# Design review: a minibinder for a Halobacteriales YCII-related protein

The starting design is a helical minibinder of 63 residues that lays its second helix across the strands of the target, a YCII-related domain-containing protein from Halobacteriales. All structures and effects on binding described here come from computation, and none from a laboratory test.

Target sequence: MSISSSPDPNRTTTYAVQFVLEVDDRAFADTLLDAVPDRDAARIDAEGYKTYVDETALGNPAVGASVPFYDLTAAEALYVSLQEVDGLEHCVESGTLAIREHAGVIEKGHEPPVVARTAYP

Starting design: MTEKQRQRFIKKAEKVVAKVESGKYASKKDKDDAEFAFIMARAELEMIEHKFGPQPELAKLFQ

Computed backbone of the complex, before any changes:
Amino acid sequence: MSISSSPDPNRTTTYAVQFVLEVDDRAFADTLLDAVPDRDAARIDAEGYKTYVDETALGNPAVGASVPFYDLTAAEALYVSLQEVDGLEHCVESGTLAIREHAGVIEKGHEPPVVARTAYP
Amino acid sequence: MTEKQRQRFIKKAEKVVAKVESGKYASKKDKDDAEFAFIMARAELEMIEHKFGPQPELAKLFQ
């Protein structure tokens, strides 16, 4: 009988829909956040659900989120729905929307795989 | 990109990278917050490079 010494990253792996978007209009930031499902209503149980409104290092308003799923199909569904939000092409100064795979550890020199990414503009 | 903006990003990135490099977290929440900040800073670099072209000196902060 062998003793498992290896971690099982797929047991802890999540797929996070993530964005950081600079916006000119804070009302559009609210529109984007309204398109992000509420954690409890969507029964998002994976750790790391966050939304925020802040500034980029460039000094511009920004809206961001990280919405984790155990199921890649669920992450893909949200990723697609966010791409359909009216105003992305003219209300966003710059930014990205992505799906990233998390295997539990984030460290310098090791970037979690990007499953999908869209840049704006 | 102005020099003021560049230095602001460097300060932010150095702080979030140092936190992750330390591996010292007070709680699971602290760890999750630190990892979120690191991911968002890297995403911000991608945004900067999309807007202004490659920034190898800034990219080194994450390497």

Along that helix, binder Phe36, Met40 and Ala43 cover a patch that includes target Val20 and Tyr52. The binder's N-terminus and the far end of the second helix meet the target loop at Ala57 and Leu58, while other side chains reach target Ile106 and Lys108. Each candidate is built from and compared with the reference, the best design so far. Replacements always refer to the binder.

## Q5M, E44M and E46P

With Q5M, E44M and E46P together, predicted binding is far lower. In the reference, binder Gln5 and Glu44 hydrogen-bond to the backbone of target Leu58 and Ala57, and binder Glu46 pairs with target Arg100 and Arg117. The new side chains cannot make these bonds, and proline may distort the helix. The candidate has no reliable pose, however, so the cause is uncertain.

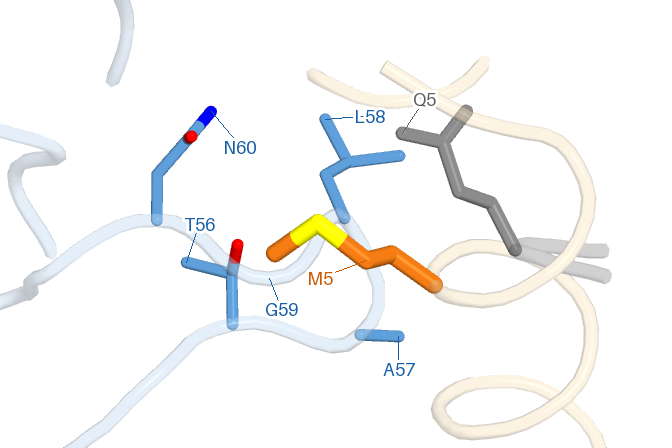
Q5M laid onto the reference pose near target Ala57 and Leu58, with the old side chain gray, the new one orange and target residues blue. Dashes in these pictures mark polar contacts in a single prediction; a bond that most other predictions lack is treated as absent in the text.

## F62S

The verdict on F62S is detrimental to predicted binding. Binder Phe62, in the third helix, shares a backbone hydrogen bond with target Gly109. Serine could make the same bond, so that contact does not explain the loss. The ring may support the binder's fold, but this is conjecture, as the candidate cannot be placed with confidence.

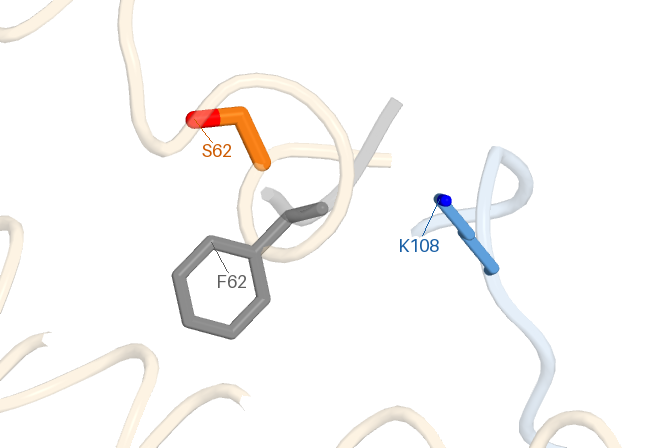
F62S laid onto the reference pose, with target Lys108.

## E44M, K51L and F52W

Predicted binding for E44M, K51L and F52W seems weaker than for the reference. They remove binder Glu44's hydrogen bond and binder Lys51's salt bridge to target Glu22, and enlarge the ring that rests on target Leu58. With three changes and another uncertain pose, none can be singled out.

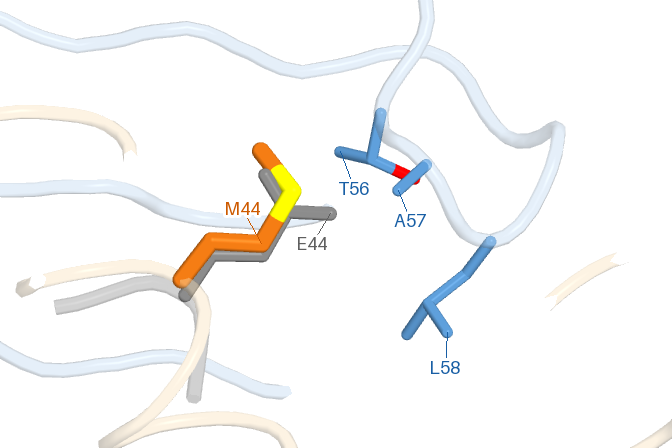
E44M beside target Thr56, Ala57 and Leu58.

## M40A

For M40A, predicted binding is far higher. Binder Met40 lies against target Val20 and Tyr52, whereas alanine only grazes them. A plausible inference is that methionine is too bulky here and a methyl group lets the helix settle onto the strands. Further along, binder Asp32 gains contact with target Gly48, and binder Lys28 switches its salt bridge from target Glu47 to Asp45. This candidate becomes the reference.

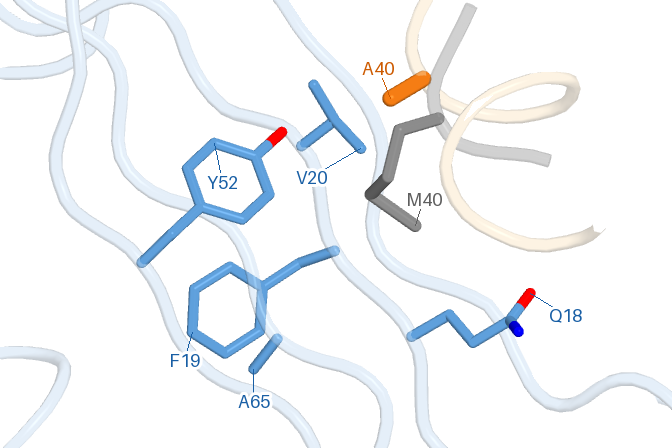
M40A facing target Val20 and Tyr52.

## E44M

Taken alone, E44M proves detrimental to predicted binding. Methionine still touches target Thr56 but cannot keep the glutamate's hydrogen bond to the backbone of target Ala57. Binder Gln5 also loses its bond to the same loop. The loop's backbone appears to need a polar partner, which may have contributed to both earlier losses involving E44M.

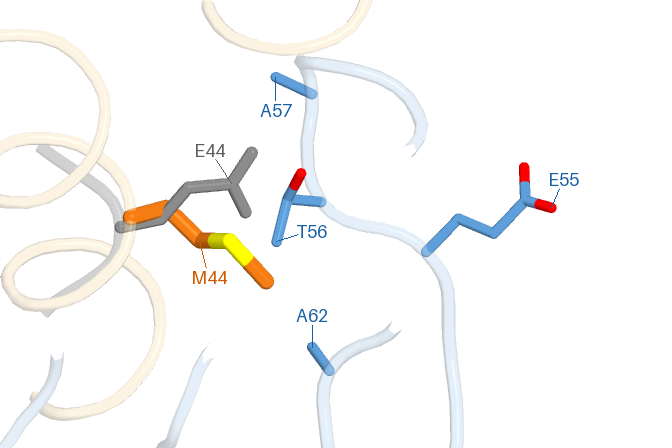
E44M next to target Thr56 and Ala57.

## E21D, F36H and R42Q

Binding with E21D, F36H and R42Q is predicted to fall below the reference. The shorter binder Asp21 loses the salt bridge to target Lys108. Binder His36 keeps target Ser66 and meets Lys50, but leaves Gln18, Val20, Tyr52 and Ala65. Binder Gln42 trades a salt bridge with target Glu111 for a hydrogen bond to the backbone of target His110. Any of these could contribute.

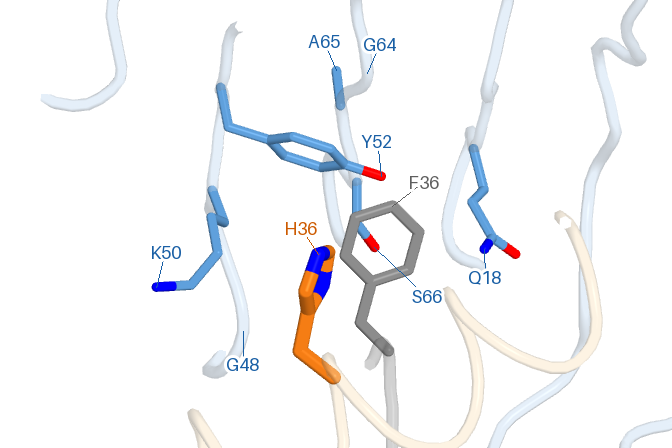
F36H among target Gln18, Lys50, Tyr52 and Ser66.

## K28R

For K28R, modelled binding is higher. At the start of the second helix, binder Lys28 pairs with target Asp45. Arginine bridges both target Asp45 and Glu47 and lies against the latter, probably because its broad, charged tip can serve two acids. It comes near target Arg11, a like charge, but binder Asp32 now pairs with that residue. K28R joins M40A in the reference.

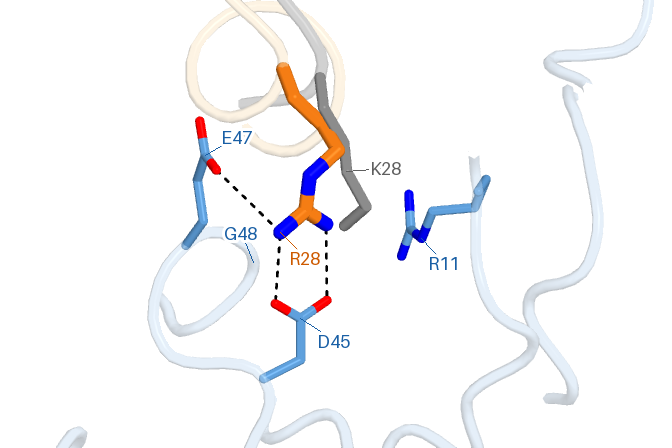
K28R with target Arg11, Asp45 and Glu47.

## F38N

The verdict on F38N is inconsequential for predicted binding. Binder Phe38 touches target Met1, Ile3 and Ile106, while asparagine finds no lasting partner. The ring's contacts, partly with a target N-terminus that may be mobile, evidently add little in this pose. The reference keeps phenylalanine.

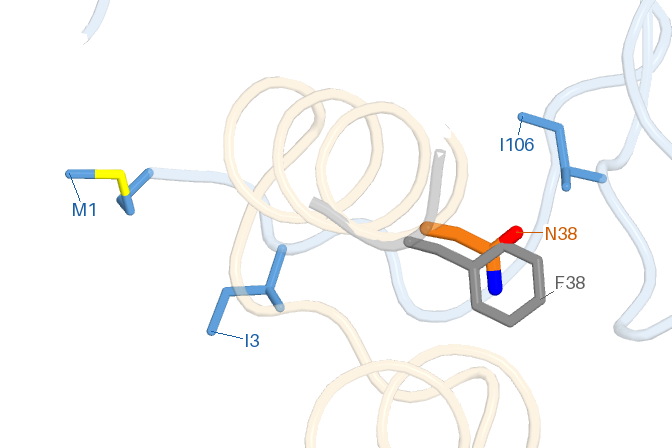
F38N near target Met1, Ile3 and Ile106.

## Q63F

Predicted binding for Q63F seems level with the reference. The binder's last residue gives up a backbone hydrogen bond to target Met1 and sets its new ring against target Gly109, while binder Val20 and Ile39 gain contact with target Ile106. These exchanges may cancel, or simply matter little. Gln63 stays.

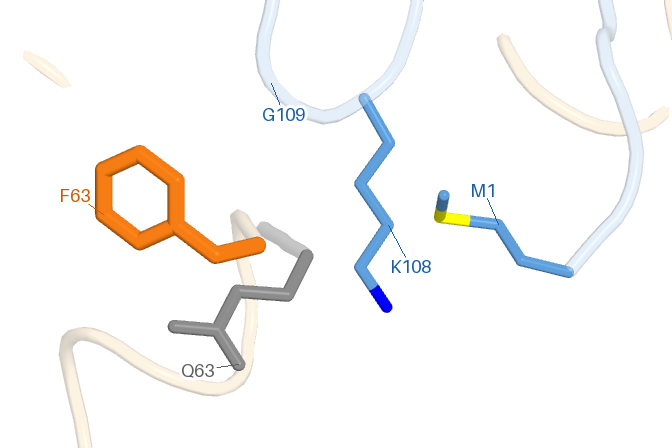
Q63F with target Met1, Lys108 and Gly109.

## R28D, K29Q and E35D

With R28D, K29Q and E35D, predicted binding is far lower. Binder Asp28 loses both of the arginine's salt bridges and brings a negative charge near target Glu47. Binder Gln29 loses the backbone hydrogen bond from that position to Glu47, while binder Asp35 still touches target Ile106. The charge reversal is a likely contributor, though it is not isolated here.

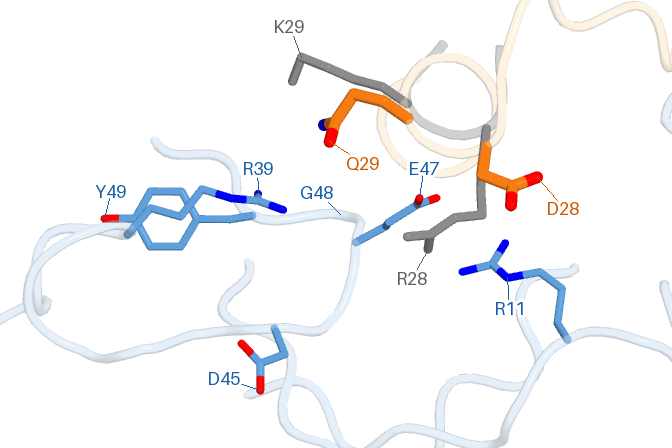
R28D and K29Q near target Arg11, Arg39, Asp45 and Glu47.

## M1G

M1G comes out detrimental to predicted binding. Binder Met1 rests on target Leu58, and glycine has no side chain to offer. Binder Gln5 also slips off Leu58, and binder Lys51 loses target Glu22. New bonds from binder Arg8 to target Asp54 and the backbone of Glu55 do not compensate, suggesting that nonpolar cover for Leu58 helps hold this end in place.

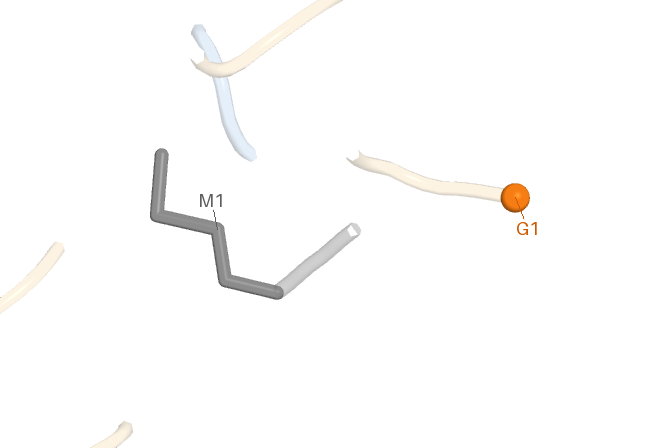
M1G, with the old binder laid onto the new pose and no target residue close enough to draw.

## R28K, K29E and F36H

Predicted binding for R28K, K29E and F36H seems far weaker than for the reference. Binder Lys28 holds target Glu47 but not Asp45, binder Glu29 has no stable contact, and binder His36 covers less of the strands than phenylalanine. The pose shifts, separating binder Ala40 from target Val20 and binder Asp32 from target Arg11. Undoing K28R probably costs something, but the shares are unknown.

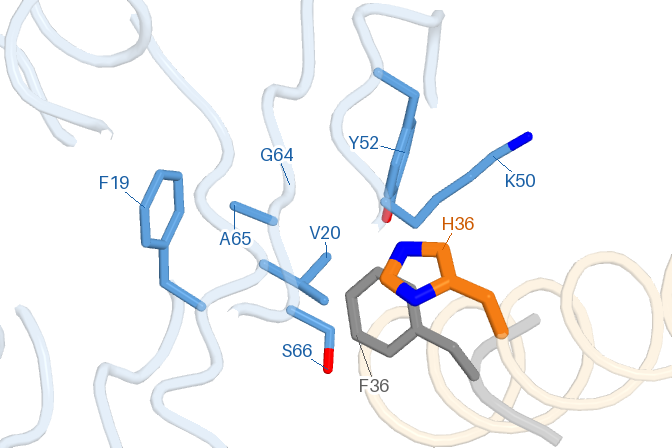
F36H against target Lys50, Tyr52 and Ala65.

## R28H, D33W and E35R

For R28H, D33W and E35R, computed binding is far lower. Binder His28, shorter than arginine and mostly uncharged, loses target Asp45 and Glu47. Binder Trp33 only brushes target Lys50, as the aspartate does. Binder Arg35 keeps target Ile106 and adds a hydrogen bond to the backbone of target Gly104. The lost salt bridges are the clearest damage, though the other replacements may also hurt.

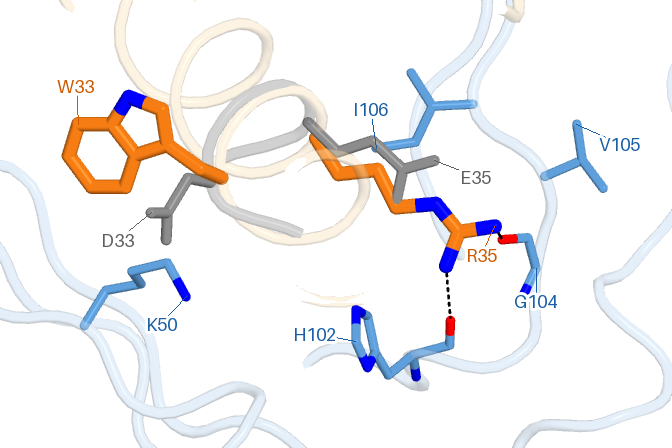
E35R and D33W with target Lys50, Gly104 and Ile106.

## Q5W, E21L and D32W

The combination of Q5W, E21L and D32W is judged detrimental to predicted binding. Binder Trp5 touches target Thr56 and Ala57 but loses the hydrogen bond to Leu58. Binder Leu21 meets target Lys108 in place of target Met1. Binder Trp32 spreads over target Thr14, Ala16, Gly48, Pro68 and His102, at the cost of the salt bridge to Arg11. The added packing apparently fails to repay the lost polar bonds.

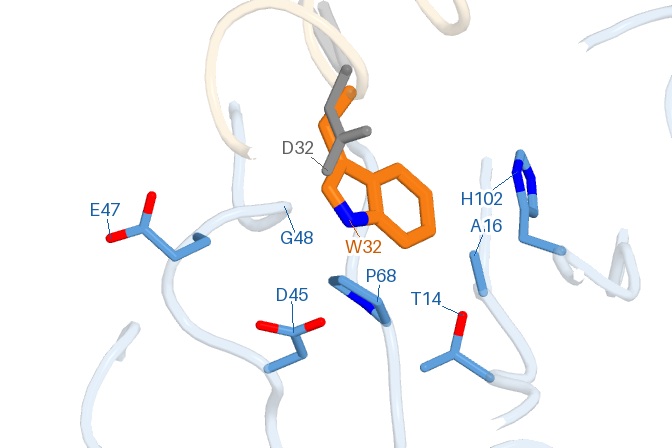
D32W among target Thr14, Ala16, Gly48, Pro68 and His102.

## E46Q

Modelled binding for E46Q seems on a par with the reference. Binder Glu46 pairs with target Arg117, whereas glutamine drops that salt bridge and only skims target Thr96. The pair appears dispensable, which suggests that any harm from the earlier E46P owes more to proline than to lost charge. Glu46 stays.

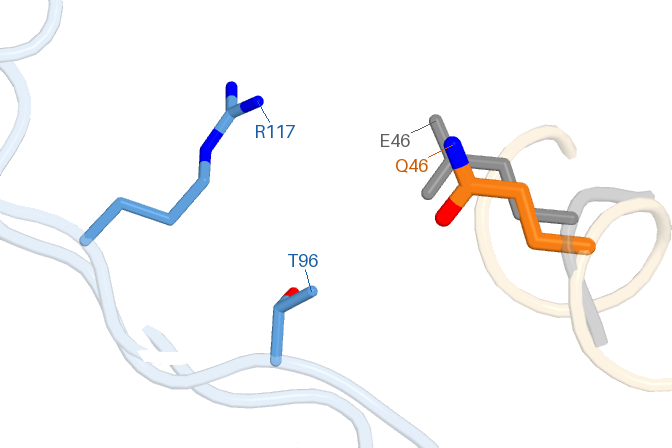
E46Q near target Thr96 and Arg117.

## F36H

For F36H on its own, predicted binding is lower. Binder Phe36 spans target Gln18, Val20, Lys50, Tyr52, Gly64, Ala65 and Ser66. Histidine keeps only Tyr52 and Ser66, adding a hydrogen bond to the tyrosine. The patch seems to prefer a larger, nonpolar ring, in keeping with both earlier candidates carrying His36.

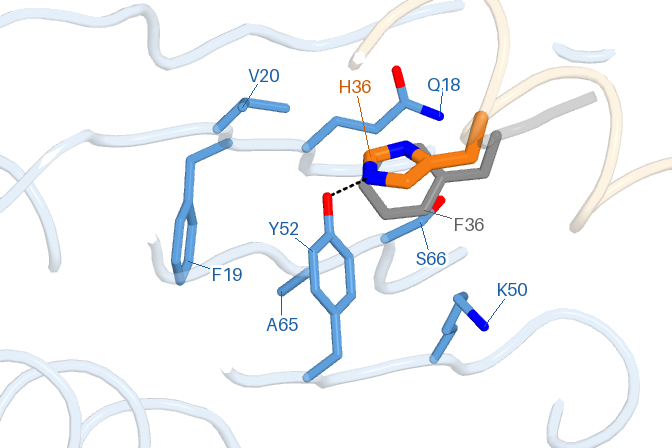
F36H beside target Val20, Tyr52 and Ser66.

## A40L

The verdict on A40L is strongly detrimental to predicted binding. Binder Ala40 touches target Val20. Leucine reaches target Tyr52 as well, but binder Phe36 loses target Gln18. Both leucine and methionine therefore fare much worse than alanine despite touching more, probably because their bulk props the helix away from the strands.

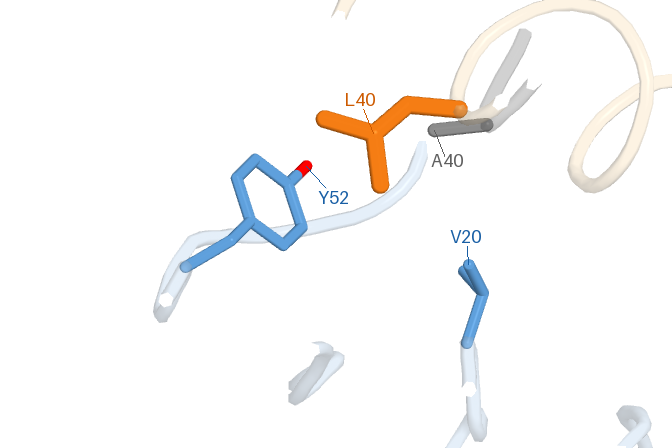
A40L against target Val20 and Tyr52.

## V20L, F38Y and A43E

Predicted binding for V20L, F38Y and A43E seems stronger than for the reference. Binder Leu20 meets target Ile106 and Glu107, where valine touches target Ile3. Binder Tyr38 lies on target Ile106 and Lys108 and hydrogen-bonds to the backbone of target Gly109. Binder Glu43 keeps the alanine's contact with target Val20, hydrogen-bonds to target Thr96 and forms salt bridges with target Arg100 and Arg117. Each is a plausible gain, but none is tested alone. All three are carried forward.

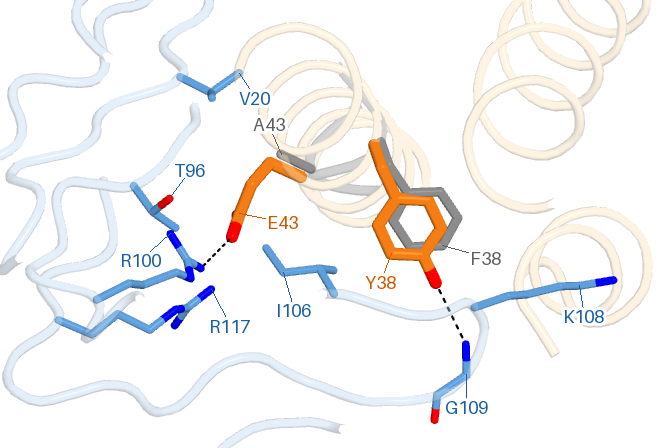
F38Y and A43E with target Thr96, Arg100, Ile106, Gly109 and Arg117.

## The final design

The best design overall carries V20L, K28R, F38Y, M40A and A43E. It is predicted to bind far better than the start, and its interface is modelled with confidence.

Final sequence: MTEKQRQRFIKKAEKVVAKLESGKYASRKDKDDAEFAYIAAREELEMIEHKFGPQPELAKLFQ

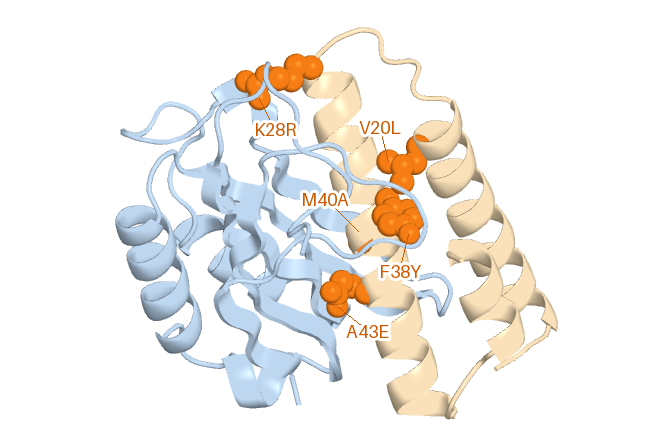
The whole final complex, with the target pale blue, the binder pale orange and side chains that differ from the start as orange spheres.

## What the target wants from a binder

The predictions favor a helix lying close to target Val20 and Tyr52, with a large nonpolar ring at binder position 36 and a small side chain at 40. At one end, they favor arginine at binder position 28, facing target Asp45 and Glu47. At the other, they favor binder Glu44 bonding to the backbone of target Ala57, and a nonpolar side chain at binder position 1 covering target Leu58.

Binder Leu20 and Tyr38 against the target's Ile106 loop, with binder Glu43 facing target Arg100 and Arg117, are favored as a set. Binder positions 38, 46 and 63 each tolerate the single replacement tried there, while binder Phe62 is worth keeping for reasons that remain unclear.

The predictions disfavor bulk at binder position 40, histidine at 36, methionine at 44 and glycine at 1. On the weaker evidence of combined replacements, they also argue against losing the positive charge at 28, placing proline in the second helix, or trading polar anchors for tryptophan.